The target is PrtN, a transcriptional regulator of pyocin genes from Gammaproteobacteria.

Target sequence: MPRQETVELVYRIFGDVLVPLEQVRERWFRNLNKENFSKALACGRIALPVTTLDDSHKAMQFVALDHLAAYVDQRANQAG

Starting nanobody, numbered sequentially along the chain: EVQLVESGGGLVQAGGSLRLSCVASGIDVRYHKIAWYRQPPGNERDWVATIKGDELYYADSVKGRFTVSRDNAKNTLYLQMNSLEPEDTATYYCWDNASNIWGQGTLVTVSS

A model of the two together, with the target as the first chain:
Amino acid sequence: MPRQETVELVYRIFGDVLVPLEQVRERWFRNLNKENFSKALACGRIALPVTTLDDSHKAMQFVALDHLAAYVDQRANQAG
Amino acid sequence: EVQLVESGGGLVQAGGSLRLSCVASGIDVRYHKIAWYRQPPGNERDWVATIKGDELYYADSVKGRFTVSRDNAKNTLYLQMNSLEPEDTATYYCWDNASNIWGQGTLVTVSS
């Protein structure tokens, strides 16, 4: 479970419970182009689940806000 | 509730082999994307390998030495680690993509 403080701060950044994948990339993963970011998520190299709201192969992709917060907490703890 | 429990870690000499287990409950390993990660002492948690159905992905640093397999009857993933090197020393975790759940980890120490 991510810390509540982290959830609140990430919500202030993105303003949504489901954040479009491109917004996540633009904010936190600009070092990866769209194709490479998508591949890293798909193969599990970046530990962020991707959510879609329909079964279409063109379905818009999102990351859940609580998963973004959990990711931040996990990365922030690596110095301990 | 989703739980992942790693086991099989221990002390092994360089060049040796070790098999880790990840026992899952609350999910069906046949239909989930599950990855192995490792965290060397004092370092970031690094991706090692992923299994999704019949698709297998490996980090370049472990290709040819590590193999992921699945036992559907036991709802368990295995990480077979061969030709171990001191650089493989780490706590190994499994991670379920859909639930975003991590196991507690199992420590592998490779001595020279």

Nothing here is measured: all structures and effects on binding are computed predictions.

## Candidate 1: N97Y

Consider N97Y, which is predicted to leave binding about where it is in the parent, the best design so far. Asn97, in the binder's CDR3, only grazes target Leu48 and Pro49. Tyrosine rests against Pro49 and hydrogen-bonds to the backbone of target Val50, but binder Lys33 loses its hydrogen bond to target Leu41. Gain and loss may cancel, and the starting design remains the parent.

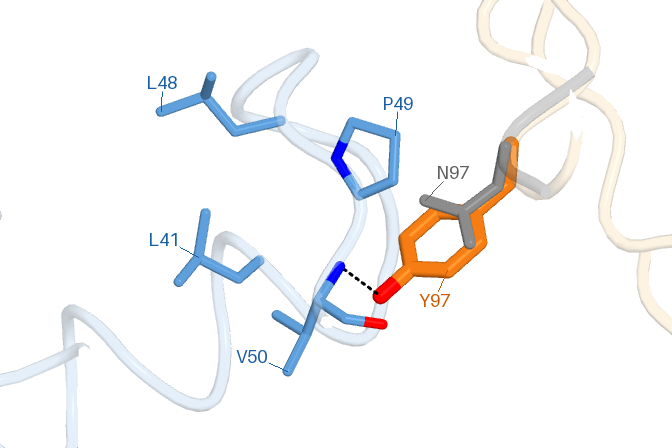
N97Y near Leu41, Leu48, Pro49 and Val50, with the old side chain in gray, the new one in orange and target residues in blue. Dashes in these pictures mark polar contacts in a single prediction; the discussion ignores those that don't recur across predictions.

## Candidate 2: K33N

Checked in silico, K33N looks like a downgrade. Lys33, in CDR1, lies against target Ala42 and hydrogen-bonds to the backbone of Leu41 and Ala42. Asparagine keeps only the bond to Ala42, probably because it is too short to offer the same reach and nonpolar surface. Lys33 stays.

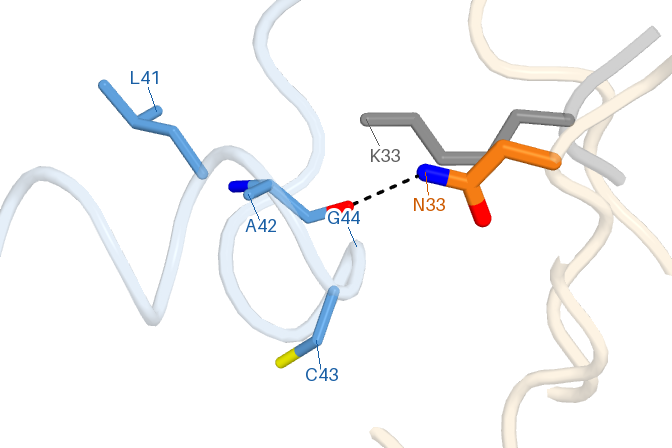
K33N beside target Leu41, Ala42, Cys43 and Gly44.

## Candidate 3: W95E

On evaluation, W95E is predicted to bind far more weakly than the parent. Trp95, in CDR3, covers target Ala47, Leu48 and Pro49. With glutamate, no reliable complex emerges. A small charged group is presumably a poor replacement for a broad ring on this nonpolar loop, and Trp95 is retained.

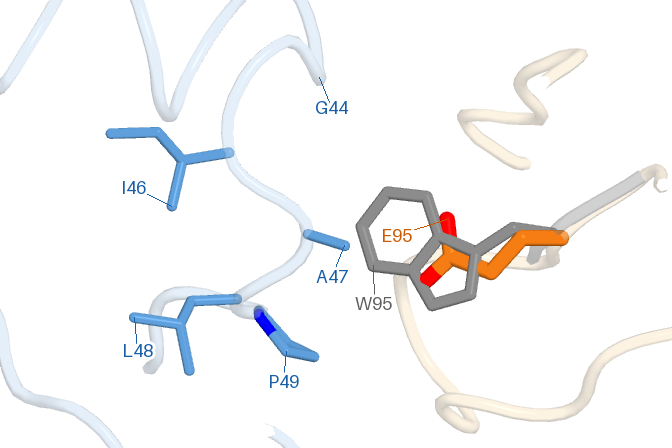
W95E laid onto the parent's pose, near target Ala47, Leu48 and Pro49.

## Candidate 4: N100S

Consider N100S, which is expected to worsen binding greatly. Asn100, in CDR3, sits against target Pro49 and His67, and with serine the binder finds no dependable placement. The shorter side chain may fail to span the loop and the helix that carry these residues. The parent stands.

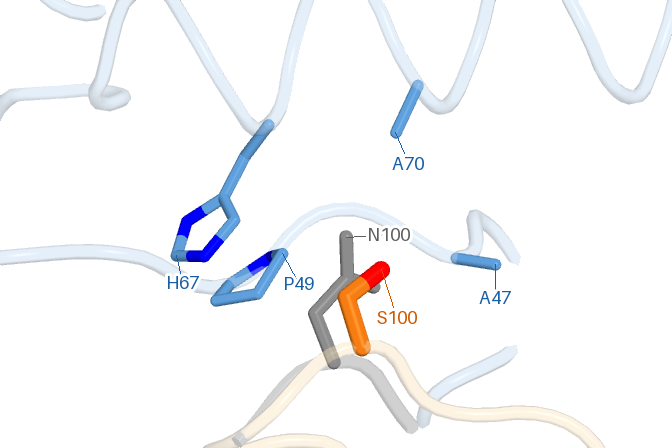
N100S near target Ala47, Pro49, His67 and Ala70.

## Candidate 5: N97V and N100W

Checked together in silico, N97V and N100W look like a major downgrade. Branched valine replaces an asparagine that skims target Leu48 and Pro49, while bulky tryptophan replaces the one against Pro49 and His67. The binding mode becomes uncertain. Crowding around Pro49 is plausible, but neither substitution can be singled out, and both are dropped.

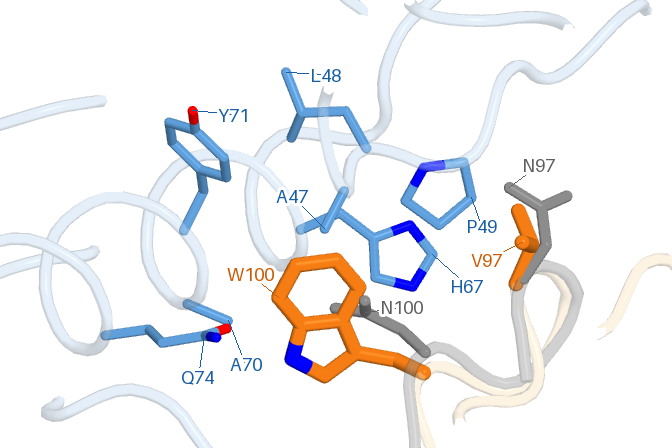
N97V and N100W near target Leu48, Pro49, His67 and Tyr71.

## Candidate 6: N97R

Evaluated alone, N97R gives far weaker predicted binding than the parent. Asn97 makes only glancing contact with target Leu48 and Pro49, yet arginine leaves the complex unresolved. Since tyrosine is tolerated here, positive charge beside a nonpolar patch seems a likelier cause than bulk alone. Asn97 stays.

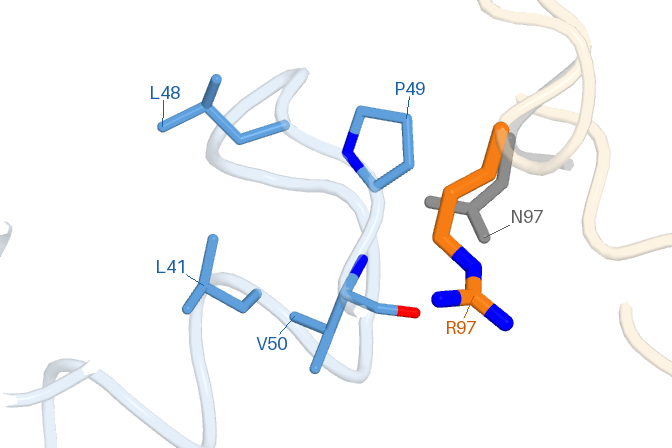
N97R laid onto the parent's pose, near target Leu41, Leu48, Pro49 and Val50.

## Candidate 7: T50W and N100Q

Consider T50W with N100Q, a pair predicted to weaken binding sharply. Thr50, in CDR2, touches target Cys43 and hydrogen-bonds to its backbone. Tryptophan removes that hydroxyl and adds considerable bulk, while glutamine lengthens the side chain facing target Pro49 and His67. Either could explain the lack of a credible complex, and neither is kept.

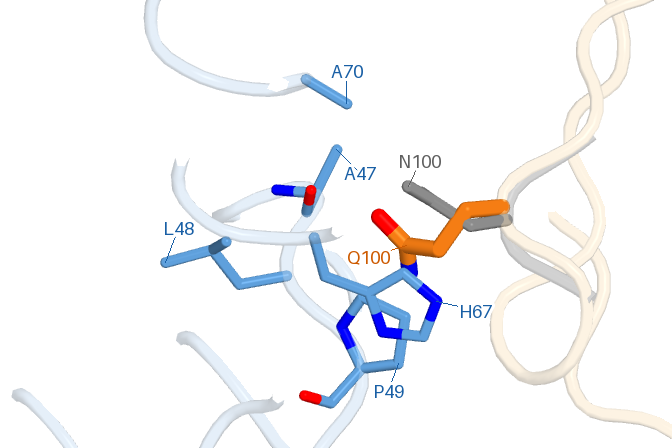
N100Q laid onto the parent's pose, near target Pro49, His67 and Ala70.

## Candidate 8: R30K and K33F

In silico, R30K with K33F looks like a large step down. Binder Arg30 has no consistent contact with the target, and lysine preserves its charge. Phenylalanine at 33 cannot make the side-chain hydrogen bonds to target Leu41 and Ala42. No reliable binding mode is found, and the pair, whose effects are not separated here, is discarded.

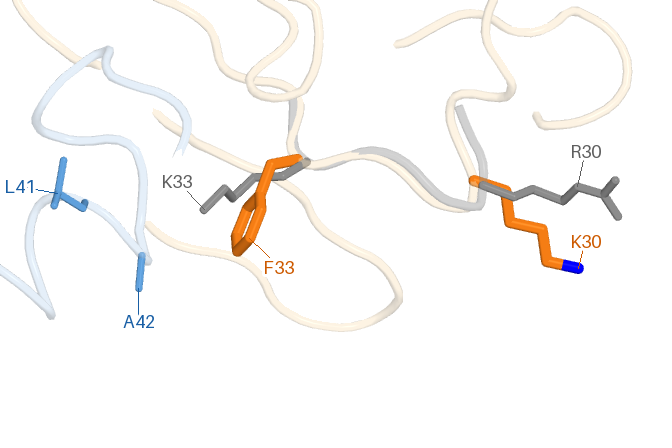
R30K and K33F laid onto the parent's pose, with target Leu41 and Ala42.

## Candidate 9: K33F

Evaluated by itself, K33F is predicted to bind far more weakly than the parent. The complex is again uncertain, so this substitution suffices to account for the previous result. A rigid aromatic ring may fit poorly against target Leu41 and Ala42, where flexible lysine can adapt. The parent is unchanged.

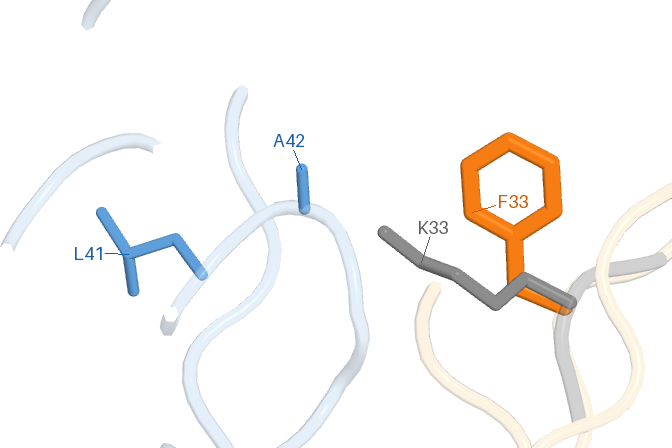
K33F laid onto the parent's pose, beside target Leu41 and Ala42.

## Candidate 10: Y57T and W95R

Consider Y57T with W95R, which is expected to worsen binding severely. The pair removes the CDR2 tyrosine that leans on target Cys43 and the tryptophan covering Ala47, Leu48 and Pro49. The binder can no longer be placed with confidence. Losing aromatic cover at both sites is a likely cause, though their shares are unknown. Neither substitution is carried forward.

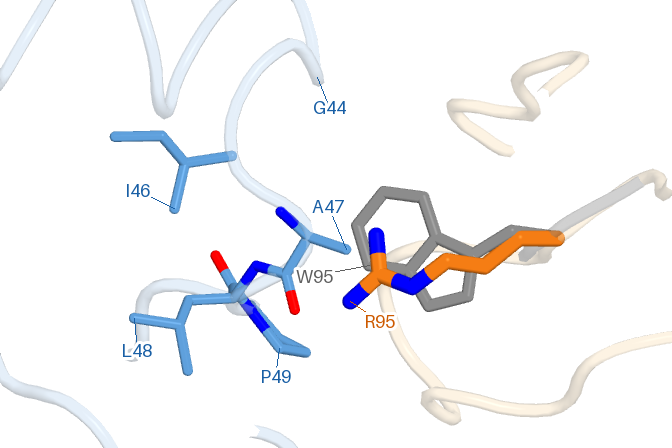
W95R laid onto the parent's pose, near target Ala47, Leu48 and Pro49.

## Candidate 11: Y31N and L56T

Checked in silico, Y31N with L56T looks like an upgrade. The substitutions put smaller polar side chains into CDR1 and CDR2, respectively. Neither position makes lasting contact with the target before or after, so contacts do not explain the gain, and it cannot be assigned to either one. This candidate becomes the parent.

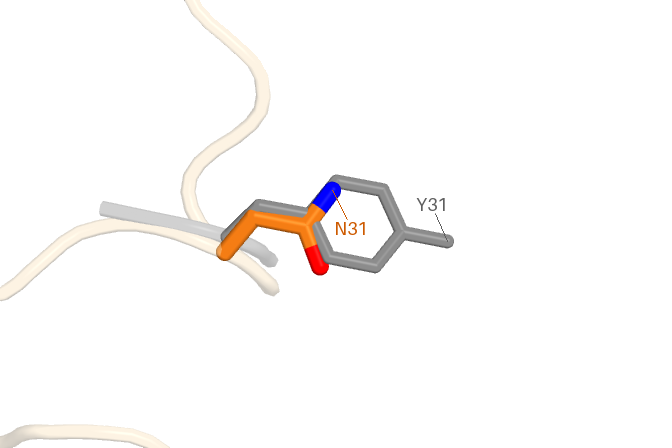
Y31N, with no target residue close enough to be drawn.

## Candidate 12: Y57V and N100L

On evaluation, Y57V with N100L is predicted to bind far more weakly than the new parent. Valine shortens the side chain that meets target Cys43, and leucine removes the polar amide next to Pro49 and His67. No convincing complex forms in the model. Either change could be responsible, and both are set aside.

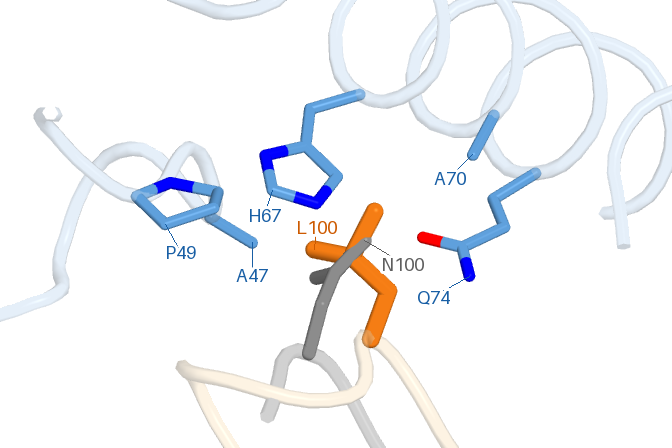
N100L near target Pro49, His67, Ala70 and Gln74.

## Candidate 13: A98L

Consider A98L, which is predicted to worsen binding. Neither alanine nor leucine at this CDR3 position engages the target consistently. Binder Gln39 gains contact with target Gln78, including a hydrogen bond to its backbone, but that does not explain the decline. Ala98 is retained.

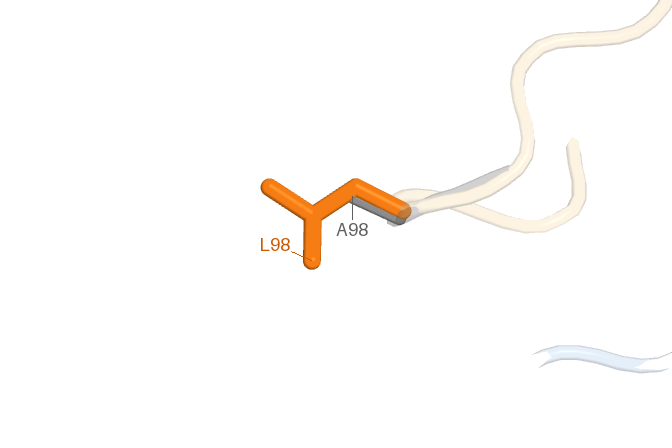
A98L, with no target residue near enough to be shown.

## Candidate 14: K33L

Checked in silico, K33L looks like a major upgrade. Leucine gives up lysine's hydrogen bonds to target Leu41 and Ala42 and settles against Cys43, while binder Trp47 loses its own contact with that cysteine. The site appears to prefer a well-fitted aliphatic group to a charge that is costly to bury. The phenylalanine result suggests that shape matters as well as hydrophobicity. This candidate, carrying Y31N, K33L and L56T, becomes the parent.

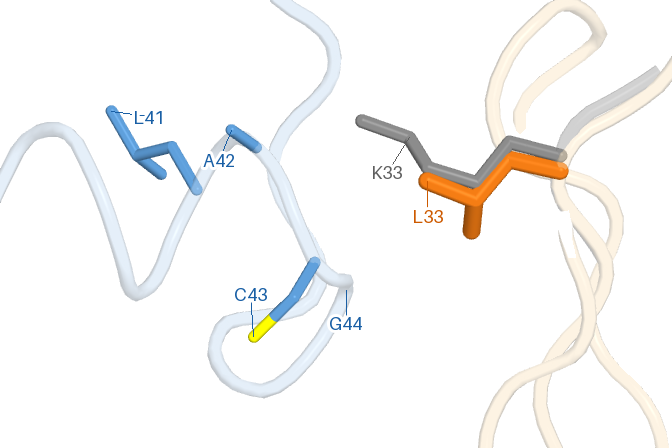
K33L beside target Leu41, Ala42, Cys43 and Gly44.

## Candidate 15: L33I

When evaluated, L33I shows weaker predicted binding than the parent. Isoleucine loses the contact with target Cys43 and merely brushes Ala42. Binder Trp95 picks up target Gly44, while binder Arg45 loses its packing against target Gln78. Because the two side chains are isomers, branching closer to the backbone probably spoils the fit. Leu33 stays.

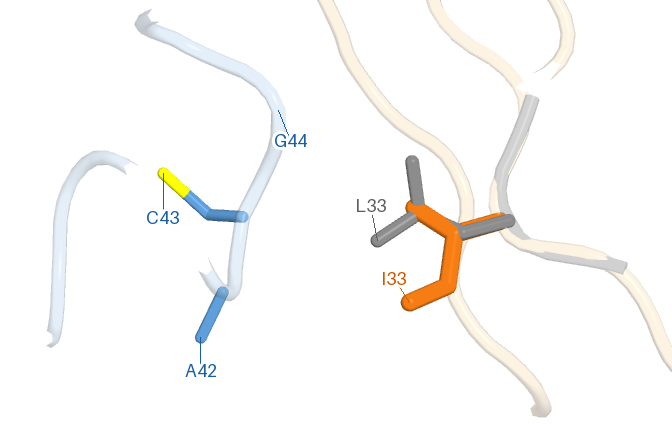
L33I beside target Ala42, Cys43 and Gly44.

## Candidate 16: W95Q

Consider W95Q, which is expected to reduce binding greatly. In the parent, Trp95 lies across target Ala47 and Pro49, whereas glutamine scarcely reaches Ala47. Binder Tyr37 also loses its hydrogen bond to the Ala47 backbone, and binder Arg45 loses contact with target Gln74. Even an uncharged polar replacement fares poorly, suggesting that the ring both covers the loop and steadies nearby contacts. Trp95 is kept.

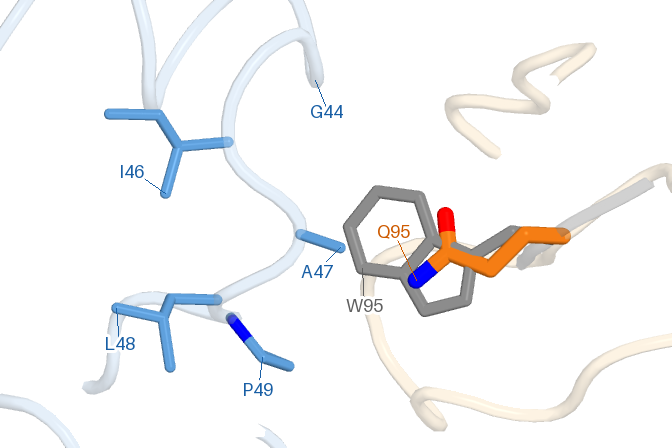
W95Q near target Gly44, Ala47, Leu48 and Pro49.

## Candidate 17: L33Q

In silico, L33Q looks like a large downgrade. Glutamine trades leucine's contact with target Cys43 for a hydrogen bond to the Ala42 backbone, the same bond that asparagine makes. That bond apparently cannot compensate for the lost nonpolar fit, and Leu33 remains.

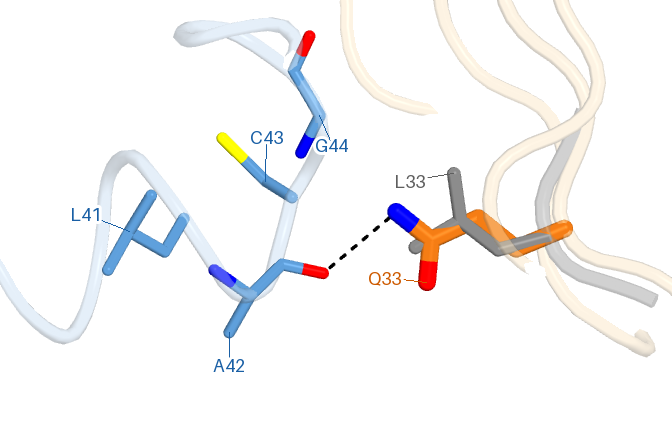
L33Q beside target Leu41, Ala42, Cys43 and Gly44.

## Candidate 18: W95F and N100Y

Evaluated together, W95F and N100Y are predicted to bind far more weakly than the parent. Phenylalanine keeps target Ala47 but loses Pro49. Tyrosine keeps Pro49 and His67, adds Ala70, and hydrogen-bonds to the backbone of target Ala47 and Tyr71. Binder Leu33 and Asn97 gain contact with target Gly44 and Pro49, respectively, while binder Arg45 loses target Gln74. The new contacts do not translate into a better prediction. The smaller ring at 95 may be at fault, but its effect is not isolated, and the pair is dropped.

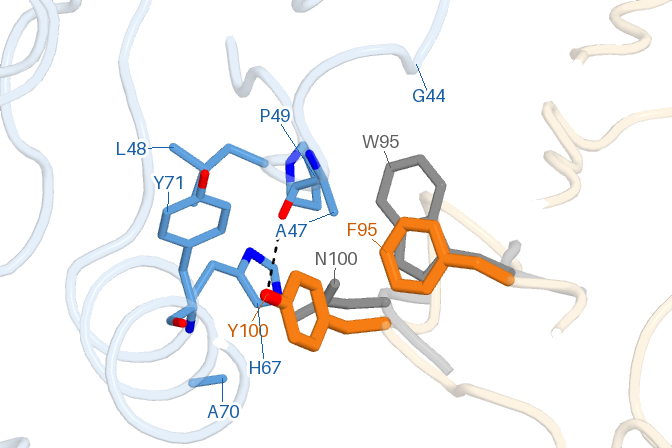
W95F and N100Y near target Ala47, Pro49, His67, Ala70 and Tyr71.

## Candidate 19: T50D and N100A

Consider T50D with N100A, which is predicted to impair binding heavily. Aspartate puts a negative charge where threonine hydrogen-bonds to the backbone of target Cys43, and alanine truncates the side chain against Pro49 and His67. The complex cannot be modelled reliably. Both changes plausibly contribute, and neither is kept.

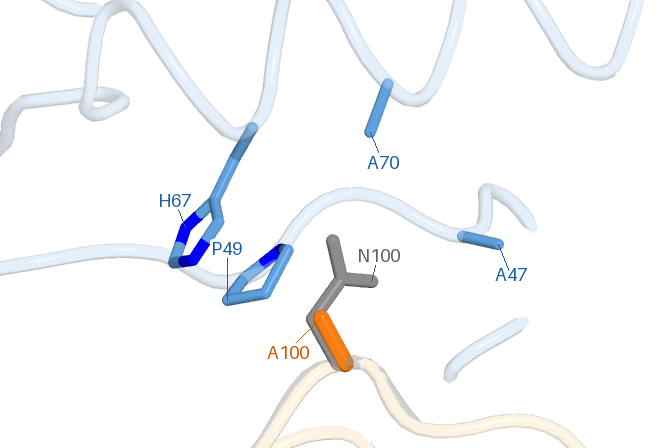
N100A laid onto the parent's pose, near target Ala47, Pro49, His67 and Ala70.

## The resulting design and what PrtN favors

The best design overall is candidate 14, which carries Y31N, K33L and L56T. Its interface is modelled with confidence, and its predicted binding is far better than that of the starting nanobody.

Final sequence: EVQLVESGGGLVQAGGSLRLSCVASGIDVRNHLIAWYRQPPGNERDWVATIKGDETYYADSVKGRFTVSRDNAKNTLYLQMNSLEPEDTATYYCWDNASNIWGQGTLVTVSS

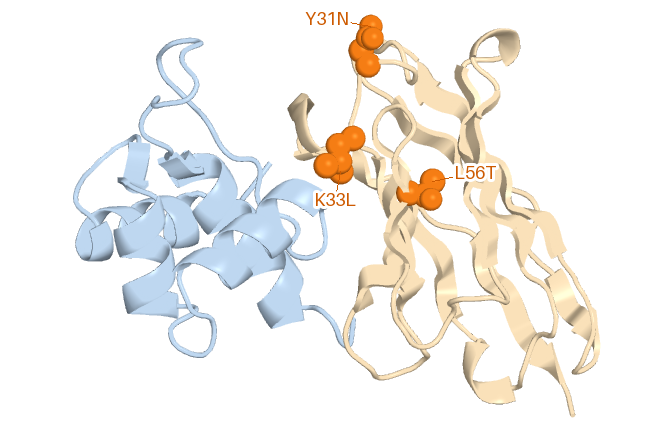
The final complex, with the target in pale blue, the binder in pale orange and the side chains that differ from the start as orange spheres.

The predictions favor close nonpolar contact with target Cys43 and the loop that follows it. At binder position 33, leucine suits Cys43 best, ahead of lysine, the polar amides, isoleucine and phenylalanine. Binder Thr50 and Tyr57 meet the same cysteine, with Thr50 also bonding to its backbone. Both seem worth keeping, although they are only ever replaced alongside other substitutions.

On target Ala47 and Pro49, the predictions favor the broad ring of Trp95. Between Pro49 and His67 they favor the compact amide of Asn100: serine fares far worse, as does every paired substitution involving that position. Position 97 tolerates tyrosine without benefit. The smaller polar pair Asn31 and Thr56 is favored for reasons the contacts do not reveal.

Framework residues, none of them varied here, complete the modelled interface. Binder Tyr37 hydrogen-bonds to the backbone of target Gly44, Arg45 and Ala47, while binder Trp47 and Trp102 rest on target Arg45 and Ala47, respectively. Binder Glu44 forms a salt bridge with target Arg75, and binder Arg45 lies along target Gln74 and Gln78.

The predictions argue against polar or charged replacements for Trp95, arginine at 97, shortening Asn100, and trading the fit of Leu33 for a hydrogen bond.